# Shaping a nanobody against a Pseudomonas DUF6957 protein

The target, a DUF6957 domain-containing protein from an unclassified Pseudomonas (possibly a single domain of it): MEELYAVTDLLYKGGSPMPSRDLTENEAIALAEGTKPHKPWCIVKNWIWVDLEVSLEAQEAIQKTGYSPVMMYAHYVINDSKGRFNRGDWVRSTPLLTFAEQCLFETRNTIYVLTGEGTRKNAKPSTLMKIF

The starting nanobody, numbered sequentially rather than by an antibody scheme: EVQLVESGGGLVQTGGSLRLSCTASGSTDDIFGMGWYRQVPGTQYELVAGILLDVNKFYEDSVKGRFTISRDNAKNTLYLQMNSLKPEDTGMYYCAGRDSVTLRSSWGQGTQVTVSS

Predicted starting complex, target first:
């Protein structure tokens, strides 16, 4: 019962406002490709920055791998360079490597361009792994 | 896309133990967030245990202290050691992982666990 509420709360409730950049689709593409011209990109809106709730020990171990204990969920994909998603699909990222330009959420294999306003929340990794 | 194959299920008495294995084939360098899920009769899929970035392990409350998840990266194998099994643990157990290239989850076929009273 609490697990169901945790996913619903993550997706639809609360969170701190987290502004990003108000980019057109073409501007978002140009920015992502200018940063890493051959890396897949995914332009999103209505996104959630998720700080993962992990122990201090786990956080330190994760950071030694080069990742941050952060993931992203977006309610709306605008455009995906590899056609992995249709416009309007949702997406859940893998862990963050680098955040740049106030909007470039880079993971191992994808640069997500976070357009418009989003929210920032805390959640357990298990909550995110329930979103298939 | 990685292919996942589960094994190790079976029939066991209450209080018994089983060890589930999930062997990955194909490219596994890009797989993040692996876990075991189960479908208990009359319920939705339930995340039982997971590993994120090979260091963060987590468990559903009803299995804490009884189940242990582990990963052997050299063998591309995820394990679930299941001790002190109860009839409510009966279900189909699936291994799944998130492919960071395709951004889709890969699922195994499942392995049945049946715990008799």
């Amino acid at each position: 019962m609490e697990e169901l509420y945790a996913v619903t709360d993550l997706l639809y409730k609360g969170g701190s406002p987290m502004p990003s950049r108000d980019l057109t689709e073409n501007e978002a593409i140009a920015l992502a490709e200018g940063t890493k011209p051959h890396k897949p990109w995914c332009i999103v809106k209505n996104w959630i920055w998720v700080d993962l709730e992990v122990s201090l020990e786990a956080q330190e171990a994760i950071q030694k791998t080069g990742y941050s204990p952060v993931m992203m969920y977006a309610h709306y994909v605008i455009n995906d360079s590899k056609g992995r998603f249709n416009r309007g699909d949702w997406v859940r990222s893998t862990p963050l490597l680098t955040f740049a330009e106030q909007c470039l959420f880079e993971t191992r294999n994808t640069i997500y361009v976070l357009t418009g306003e989003g929210t920032r929340k805390n959640a357990k990794p298990s909550t995110l792994m329930k979103i298939f | 896309e990685v292919q996942l194959v589960e094994s190790g299920g079976g029939l066991v008495q209450t209080g018994g133990s089983l060890r589930l294995s999930c062997t990955a084939s194909g490219s596994t360098d890009d797989i993040f967030g692996m876990g075991w899920y189960r479908q208990v009769p009359g319920t939705q899929y339930e995340l039982v245990a997971g590993i994120l970035l090979d260091v963060n392990k987590f468990y559903e409350d009803s299995v804490k202290g009884r189940f242990t998840i582990s990963r052997d990266n050299a063998k591309n194998t995820l394990y679930l050691q299941m001790n002190s099994l109860k009839p409510e643990d009966t279900g189909m157990y699936y291994c799944a992982g998130r492919d960071s290239v395709t951004l889709r989850s890969s699922w195994g076929q499942g392995t049945q666990v049946t715990v008799s009273s």

The site combines helices, strands and loops. The binder's CDR1 lies against target Tyr67, Thr94, Pro95, Arg108 and Asn109, and its CDR3 reaches target Arg84, Phe85, Arg92 and Tyr112. CDR2 meets the target helices carrying Ile62 and Pro125, while the framework covers target Ser126, Met129, Lys130 and Phe132.

All structures and binding changes here are computed predictions, not measurements. Each candidate makes one or more swaps in the binder and is compared with the current lead, the best design so far.

## CDR1, CDR2 and their neighbours

Q: Binder Gly35 and Gly50 only graze target Met129, while binder Leu53 packs against target Ile62, Tyr67 and Pro95. What happens with Gly35Thr, Gly50Ser and Leu53Val together?

A: Predicted binding is much weaker, and the starting design remains the lead. The candidate cannot be placed on the target with confidence, so its contacts are unknown. Replacing the glycines may crowd Met129, and valine may be too short for leucine's patch, but no single swap can be blamed.

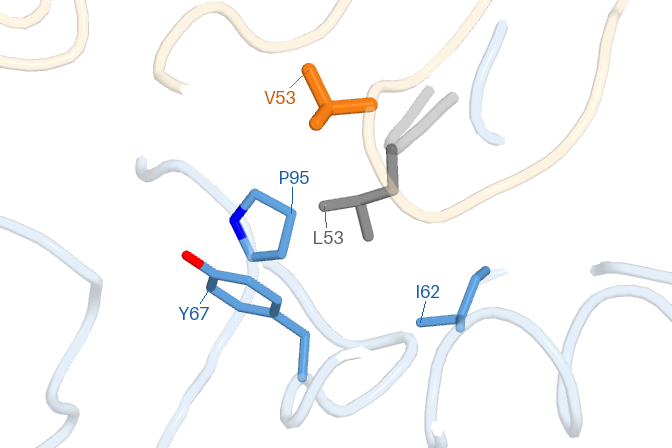
Leu53Val, laid onto the earlier design's pose near target Ile62, Tyr67 and Pro95, with the old side chain gray, the new one orange and target residues blue. Each close-up shows one of several predicted models, with close polar atoms joined by dashes; only those that persist from model to model count as bonds in the text.

Q: Binder Met34 brushes target Met129, and binder Leu52 rests on target Pro125. Binder Ser100 packs on target Thr94 and hydrogen-bonds to Asn109. How do Met34Leu, Leu52Ile and Ser100Asn fare?

A: The combination is expected to hurt, so it is dropped. Leu34 still brushes Met129, but Ile52 has no steady contact and Asn100 only skims Asn109. Next door, binder Val101 loses its backbone hydrogen bond to target Arg84 and its packing on Asn109. The larger asparagine may displace this stretch of CDR3, though Ile52 could share responsibility.

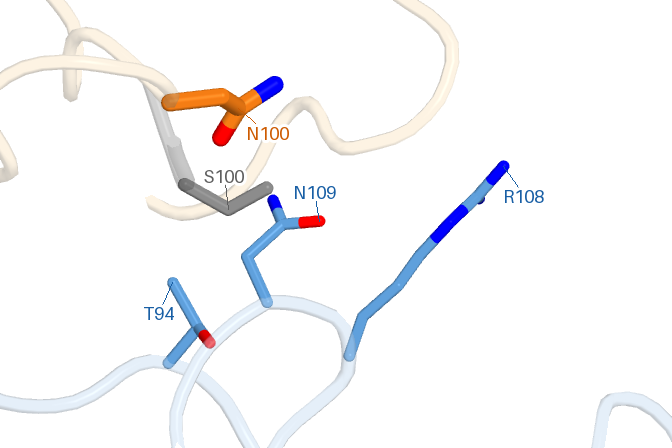
Ser100Asn, with target Thr94, Arg108 and Asn109.

Q: Binder Phe32 packs against target Tyr67, Thr94, Pro95 and Arg108. What does Phe32Glu do?

A: It is predicted to improve binding, and Glu32 is carried forward. Glutamate keeps the same packing partners and adds hydrogen bonds to Tyr67 and Thr94, although binder Leu52 and Ser100 lose some packing. The patch probably suits a side chain with carbons to lie against the surface and a polar tip for the target's hydroxyls, which phenylalanine lacks. A negative charge may also be welcome near Arg108.

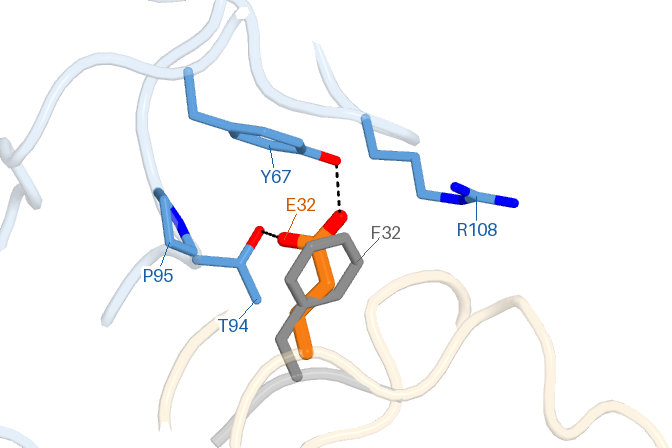
Phe32Glu, with target Tyr67, Thr94, Pro95 and Arg108.

Q: In the current lead, binder Asn56 makes only glancing contact with target Val54, Ala58, Ile62 and Pro125. What is the effect of Asn56Val?

A: Predicted binding is about the same, so Asn56 stays. Valine packs on Val54 and Ile62, and binder Leu52 gains contact with target Pro95. A nonpolar side chain matches these neighbours, yet the added packing brings no clear advantage.

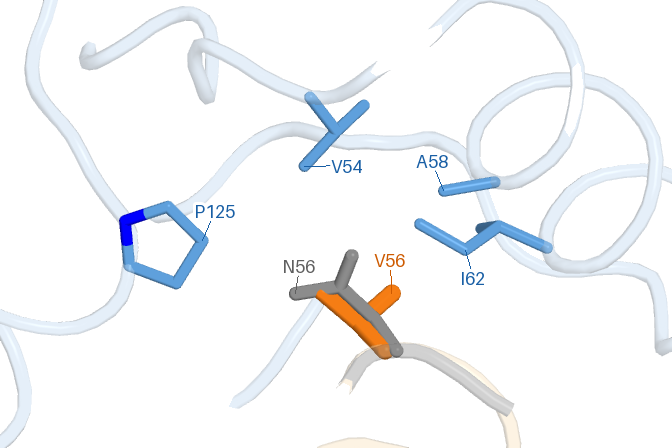
Asn56Val, with target Val54, Ala58, Ile62 and Pro125.

Q: Binder Leu53 sits against target Ile62, Tyr67 and Pro95. How does Leu53Lys compare?

A: This swap is predicted to impair binding and is not kept. Lysine still packs on Tyr67 and Pro95 but loses Ile62. Its unbranched chain probably fills the hydrophobic patch less well, and its charge finds no partner there.

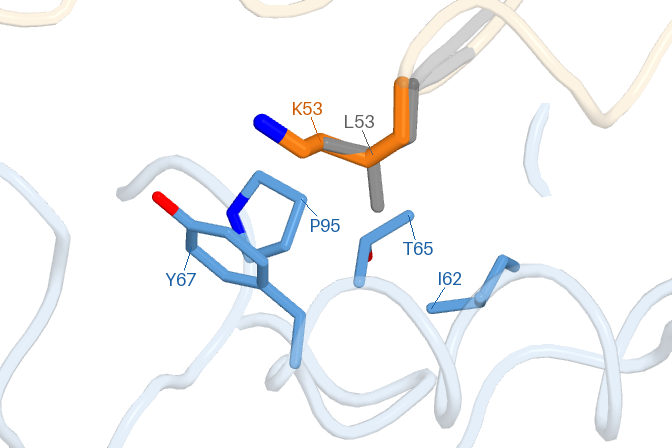
Leu53Lys, with target Ile62, Thr65, Tyr67 and Pro95.

## CDR3 and the loops alongside it

Q: Binder Asp30 forms a salt bridge with target Arg108 and a hydrogen bond with Asn109. Binder Glu32 hydrogen-bonds to target Tyr67 and Thr94 while packing on them, Pro95 and Arg108. Binder Arg98 lies near the like charge of target Arg92 and bonds to the Ile131 backbone. What follows from Asp30Glu, Glu32Asp and Arg98Lys?

A: Together they are predicted to be harmless but no real gain, and the current lead stands. Glu30 keeps the Asn109 bond, while the Arg108 salt bridge passes to Asp32, which holds Thr94 and Pro95 but loses Tyr67. Lys98 packs on Arg92 and bonds to the target's Phe132 backbone, still setting positive against positive. Every charge is preserved, and the gains and losses may simply cancel.

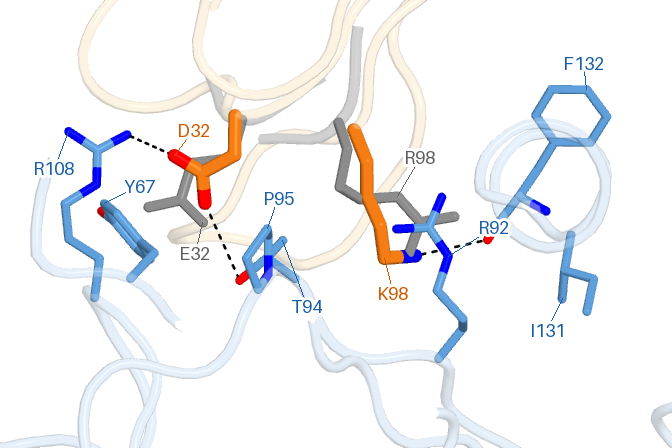
Glu32Asp and Arg98Lys, with target Tyr67, Arg92, Thr94, Pro95, Arg108, Ile131 and Phe132.

Q: Binder Asp29 has a backbone hydrogen bond with target Arg108. Binder Phe58 covers target Pro125, Ser126 and Met129, and binder Leu103 packs on target Arg84, Phe85 and Tyr112. What comes of Asp29Tyr, Phe58Leu and Leu103Gly?

A: These swaps are expected to hurt badly, and none is kept. Tyr29 has no steady contact, whereas Leu58 retains phenylalanine's partners. Gly103 hardly reaches Arg84 and Phe85, and binder Val101 again loses its hold on Arg84 and Asn109. Removing the leucine side chain plausibly unseats CDR3, though the other swaps may contribute.

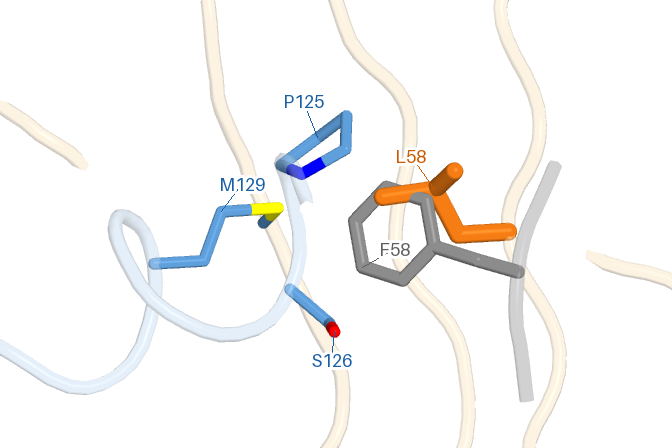
Phe58Leu, with target Pro125, Ser126 and Met129.

Q: Binder Ser100 hydrogen-bonds to target Asn109, Leu103 occupies the target's Arg84, Phe85 and Tyr112 patch, and binder Ser105 grazes target Phe132. What about Ser100Ile, Leu103Lys and Ser105Glu?

A: The set is predicted to be very harmful and is discarded. No reliable arrangement of the complex emerges, so any reason rests on chemistry alone. Isoleucine cannot make serine's side-chain hydrogen bond, and lysine would bring a positive charge toward Arg84.

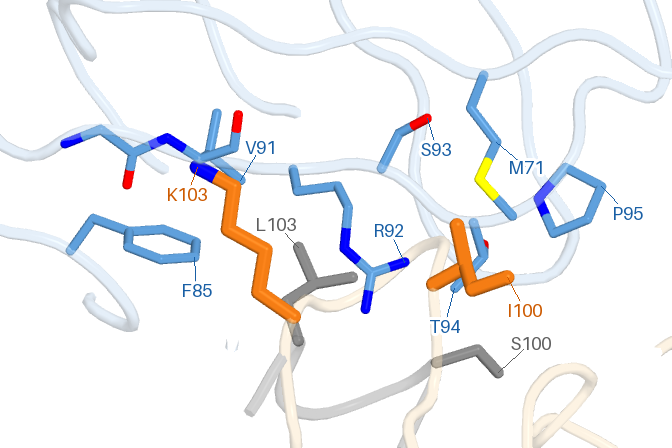
Leu103Lys and Ser100Ile, laid onto the earlier design's pose, with target Met71, Phe85, Trp90, Val91, Arg92, Ser93, Thr94 and Pro95.

Q: Binder Arg98 bonds to the backbone of target Ile131 and sits close to target Arg92. What does Arg98Phe change?

A: Predicted binding is stronger, and Phe98 joins Glu32 in the current lead. The backbone bond goes, but the ring packs on target Arg92 and Thr94. Binder Ser100 regains its packing on Thr94 as Glu32 gives up its own. The likely benefit is that charge repulsion gives way to an aromatic face, a good partner for arginine's flat, positive end.

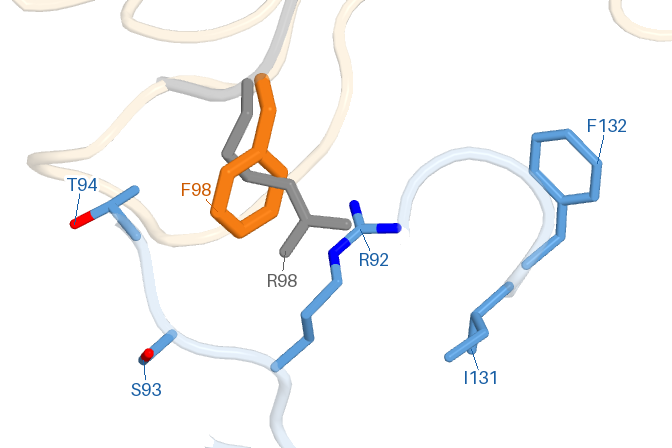
Arg98Phe, with target Arg92, Ser93, Thr94, Ile131 and Phe132.

## The Ile62 helix and Met129

Q: With Phe98 in place, binder Asn56 packs on target Ala58. How does Asn56Val fare in this setting?

A: Predicted binding is essentially unchanged, and the current lead keeps asparagine. Valine packs on Ala58 and adds target Ile62. The same result in two backgrounds suggests that position 56 tolerates either residue.

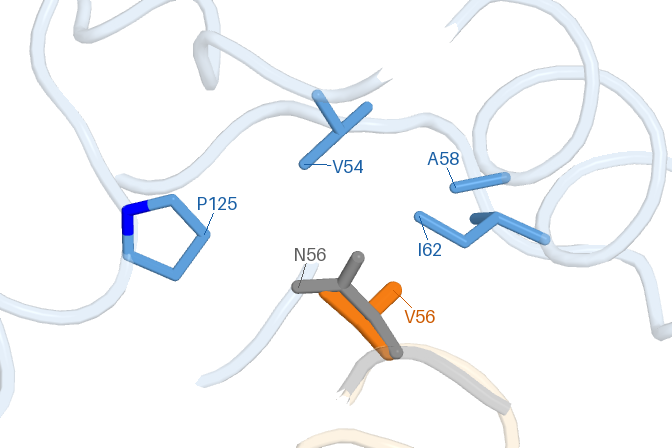
Asn56Val in the Phe98 background, with target Val54, Ala58, Ile62 and Pro125.

Q: Binder Leu53 still contacts target Ile62, Tyr67 and Pro95. What is predicted for Leu53Ser?

A: Predicted binding is far weaker, so leucine stays. Serine just brushes Pro95 and reaches neither Ile62 nor Tyr67, while binder Glu32 trades its hydrogen bond to target Thr94 for packing. Lysine kept part of this patch covered and did less harm, which suggests that nonpolar bulk is what position 53 supplies.

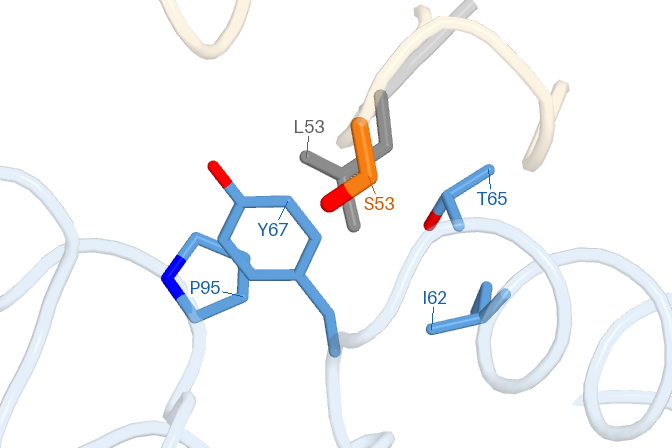
Leu53Ser, with target Ile62, Thr65, Tyr67 and Pro95.

Q: Binder Thr28, Ile31 and Gly50 have no steady contact with the target in the current lead. What do Thr28Val, Ile31Leu and Gly50Ser do?

A: They are predicted to be helpful, and all three are carried forward. Ser50 packs on target Met129, while Val28 and Leu31 remain without steady contacts. Binder Glu32 loses its Thr94 hydrogen bond and its packing on Tyr67, and Asn56 leaves Ala58.

Serine may fill a small gap, or the CDR1 swaps may reshape their loop; the contacts do not settle which. Gly50Ser also appeared in the first candidate, so it is evidently acceptable in at least some company.

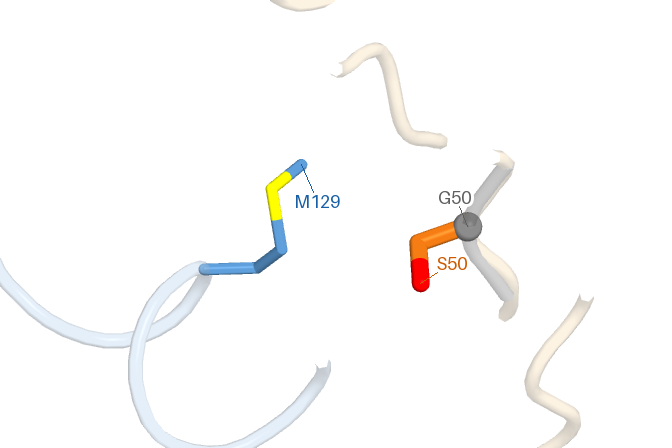
Gly50Ser, with target Met129.

## Around target Arg92

Q: Binder Leu52 packs on target Pro95 and Pro125, binder Phe98 packs on target Arg92 and Thr94, and binder Ser105 lightly touches Arg92. How do Leu52Ile, Phe98Val and Ser105Thr compare?

A: The trio is predicted to impair binding severely, and the current lead holds. Ile52 exchanges Pro95 for target Met129, and Val98 keeps Arg92 but exchanges Thr94 for Met129. New hydrogen bonds, from Thr105 to Arg92 and from binder Glu32 to Thr94, do not make up the difference. Losing the aromatic ring is a plausible cause, but Leu52Ile has now appeared in two unfavorable combinations and is also suspect.

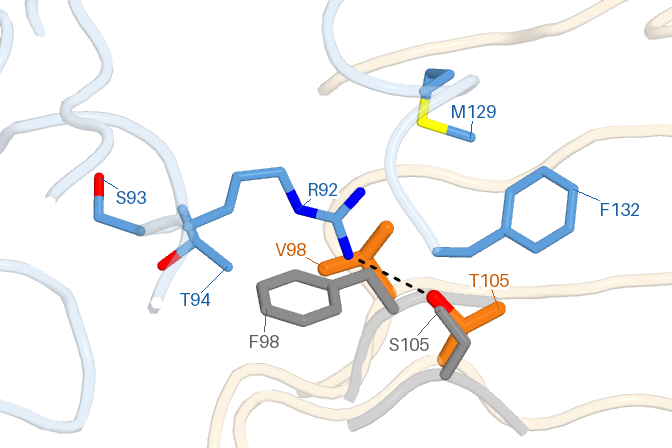
Phe98Val and Ser105Thr, with target Arg92, Ser93, Thr94, Met129 and Phe132.

Q: Binder Gly35 is only just in contact with target Met129. What happens with Gly35Arg?

A: It is expected to hurt greatly, so glycine stays. Arginine packs on Met129 but brings its charge close to target Arg92. Binder Glu32 loses its Tyr67 bond and Arg108 packing, and Leu52 leaves Pro95. The swap probably restores the kind of repulsion that Arg98Phe removed, while its bulk disturbs the surrounding fit.

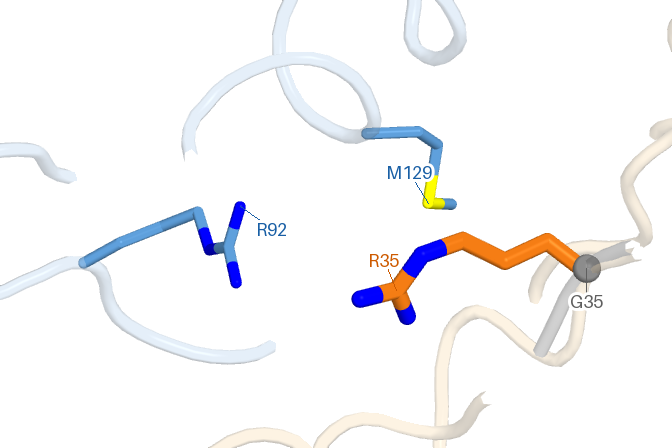
Gly35Arg, with target Arg92 and Met129.

Q: Binder Leu103 rests against target Arg84, Phe85 and Tyr112. What does Leu103Trp do?

A: Predicted binding is much weaker, and the swap is set aside. Tryptophan leaves that patch to pack on target Met71, Arg92, Thr94, Leu128 and Met129, with a backbone hydrogen bond to Arg92. The ring may be too large for leucine's place, pushing the loop into an arrangement that is less favorable despite its extensive contacts.

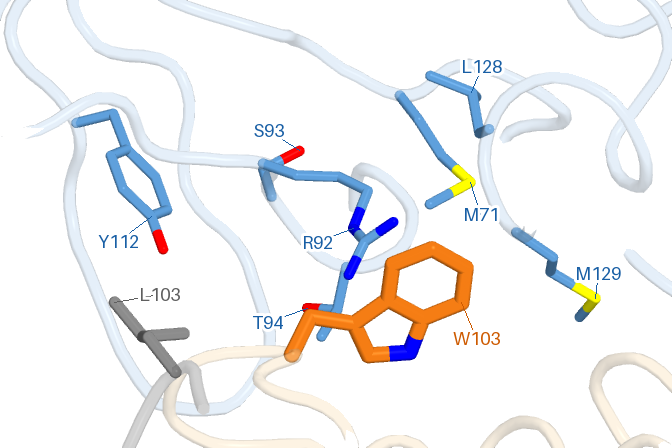
Leu103Trp, with target Met71, Arg92, Ser93, Thr94, Tyr112, Leu128 and Met129.

## What the predictions favor

The best design overall carries Thr28Val, Ile31Leu, Phe32Glu, Gly50Ser and Arg98Phe. Its interface is modelled with confidence, and its predicted binding is far stronger than that of the starting design.

Its sequence: EVQLVESGGGLVQTGGSLRLSCTASGSVDDLEGMGWYRQVPGTQYELVASILLDVNKFYEDSVKGRFTISRDNAKNTLYLQMNSLKPEDTGMYYCAGFDSVTLRSSWGQGTQVTVSS

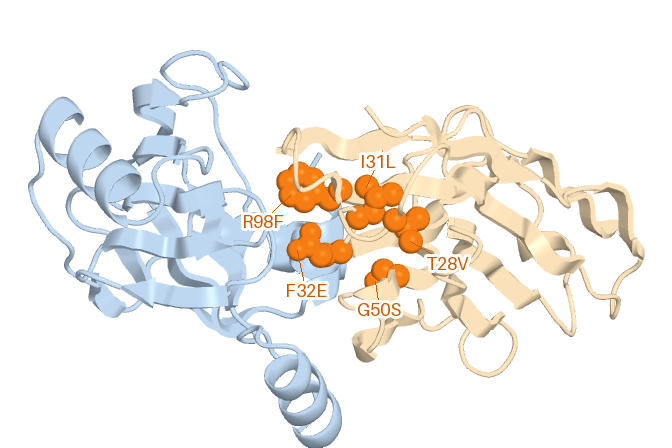
The whole final complex, with the target pale blue, the binder pale orange and the side chains that differ from the start as orange spheres.

The predictions favor medium-sized hydrophobic anchors: binder Leu53 against target Ile62, Tyr67 and Pro95, and binder Leu103 against target Arg84, Phe85 and Tyr112. Small or charged replacements at 53 fare poorly, as does tryptophan at 103. Glycine and lysine at 103 also appear in poor candidates, though only alongside other swaps.

Near target Arg108 and Tyr67, the predictions favor acidic side chains, as in binder Asp30 and Glu32. Beside target Arg92, they favor an uncharged ring at binder position 98 and argue against arginine there or at 35.

With less direct evidence, they support small residues at binder positions 35 and 50 near target Met129, leucine at 52, and serine at 100 to bond with target Asn109. Binder Tyr37, Leu47 and Trp107 cover the target's C-terminal end but were never varied, and position 56 accepts asparagine or valine. Extra contacts alone are a poor guide here: the favored side chains match the local charge and fit without displacing the anchors.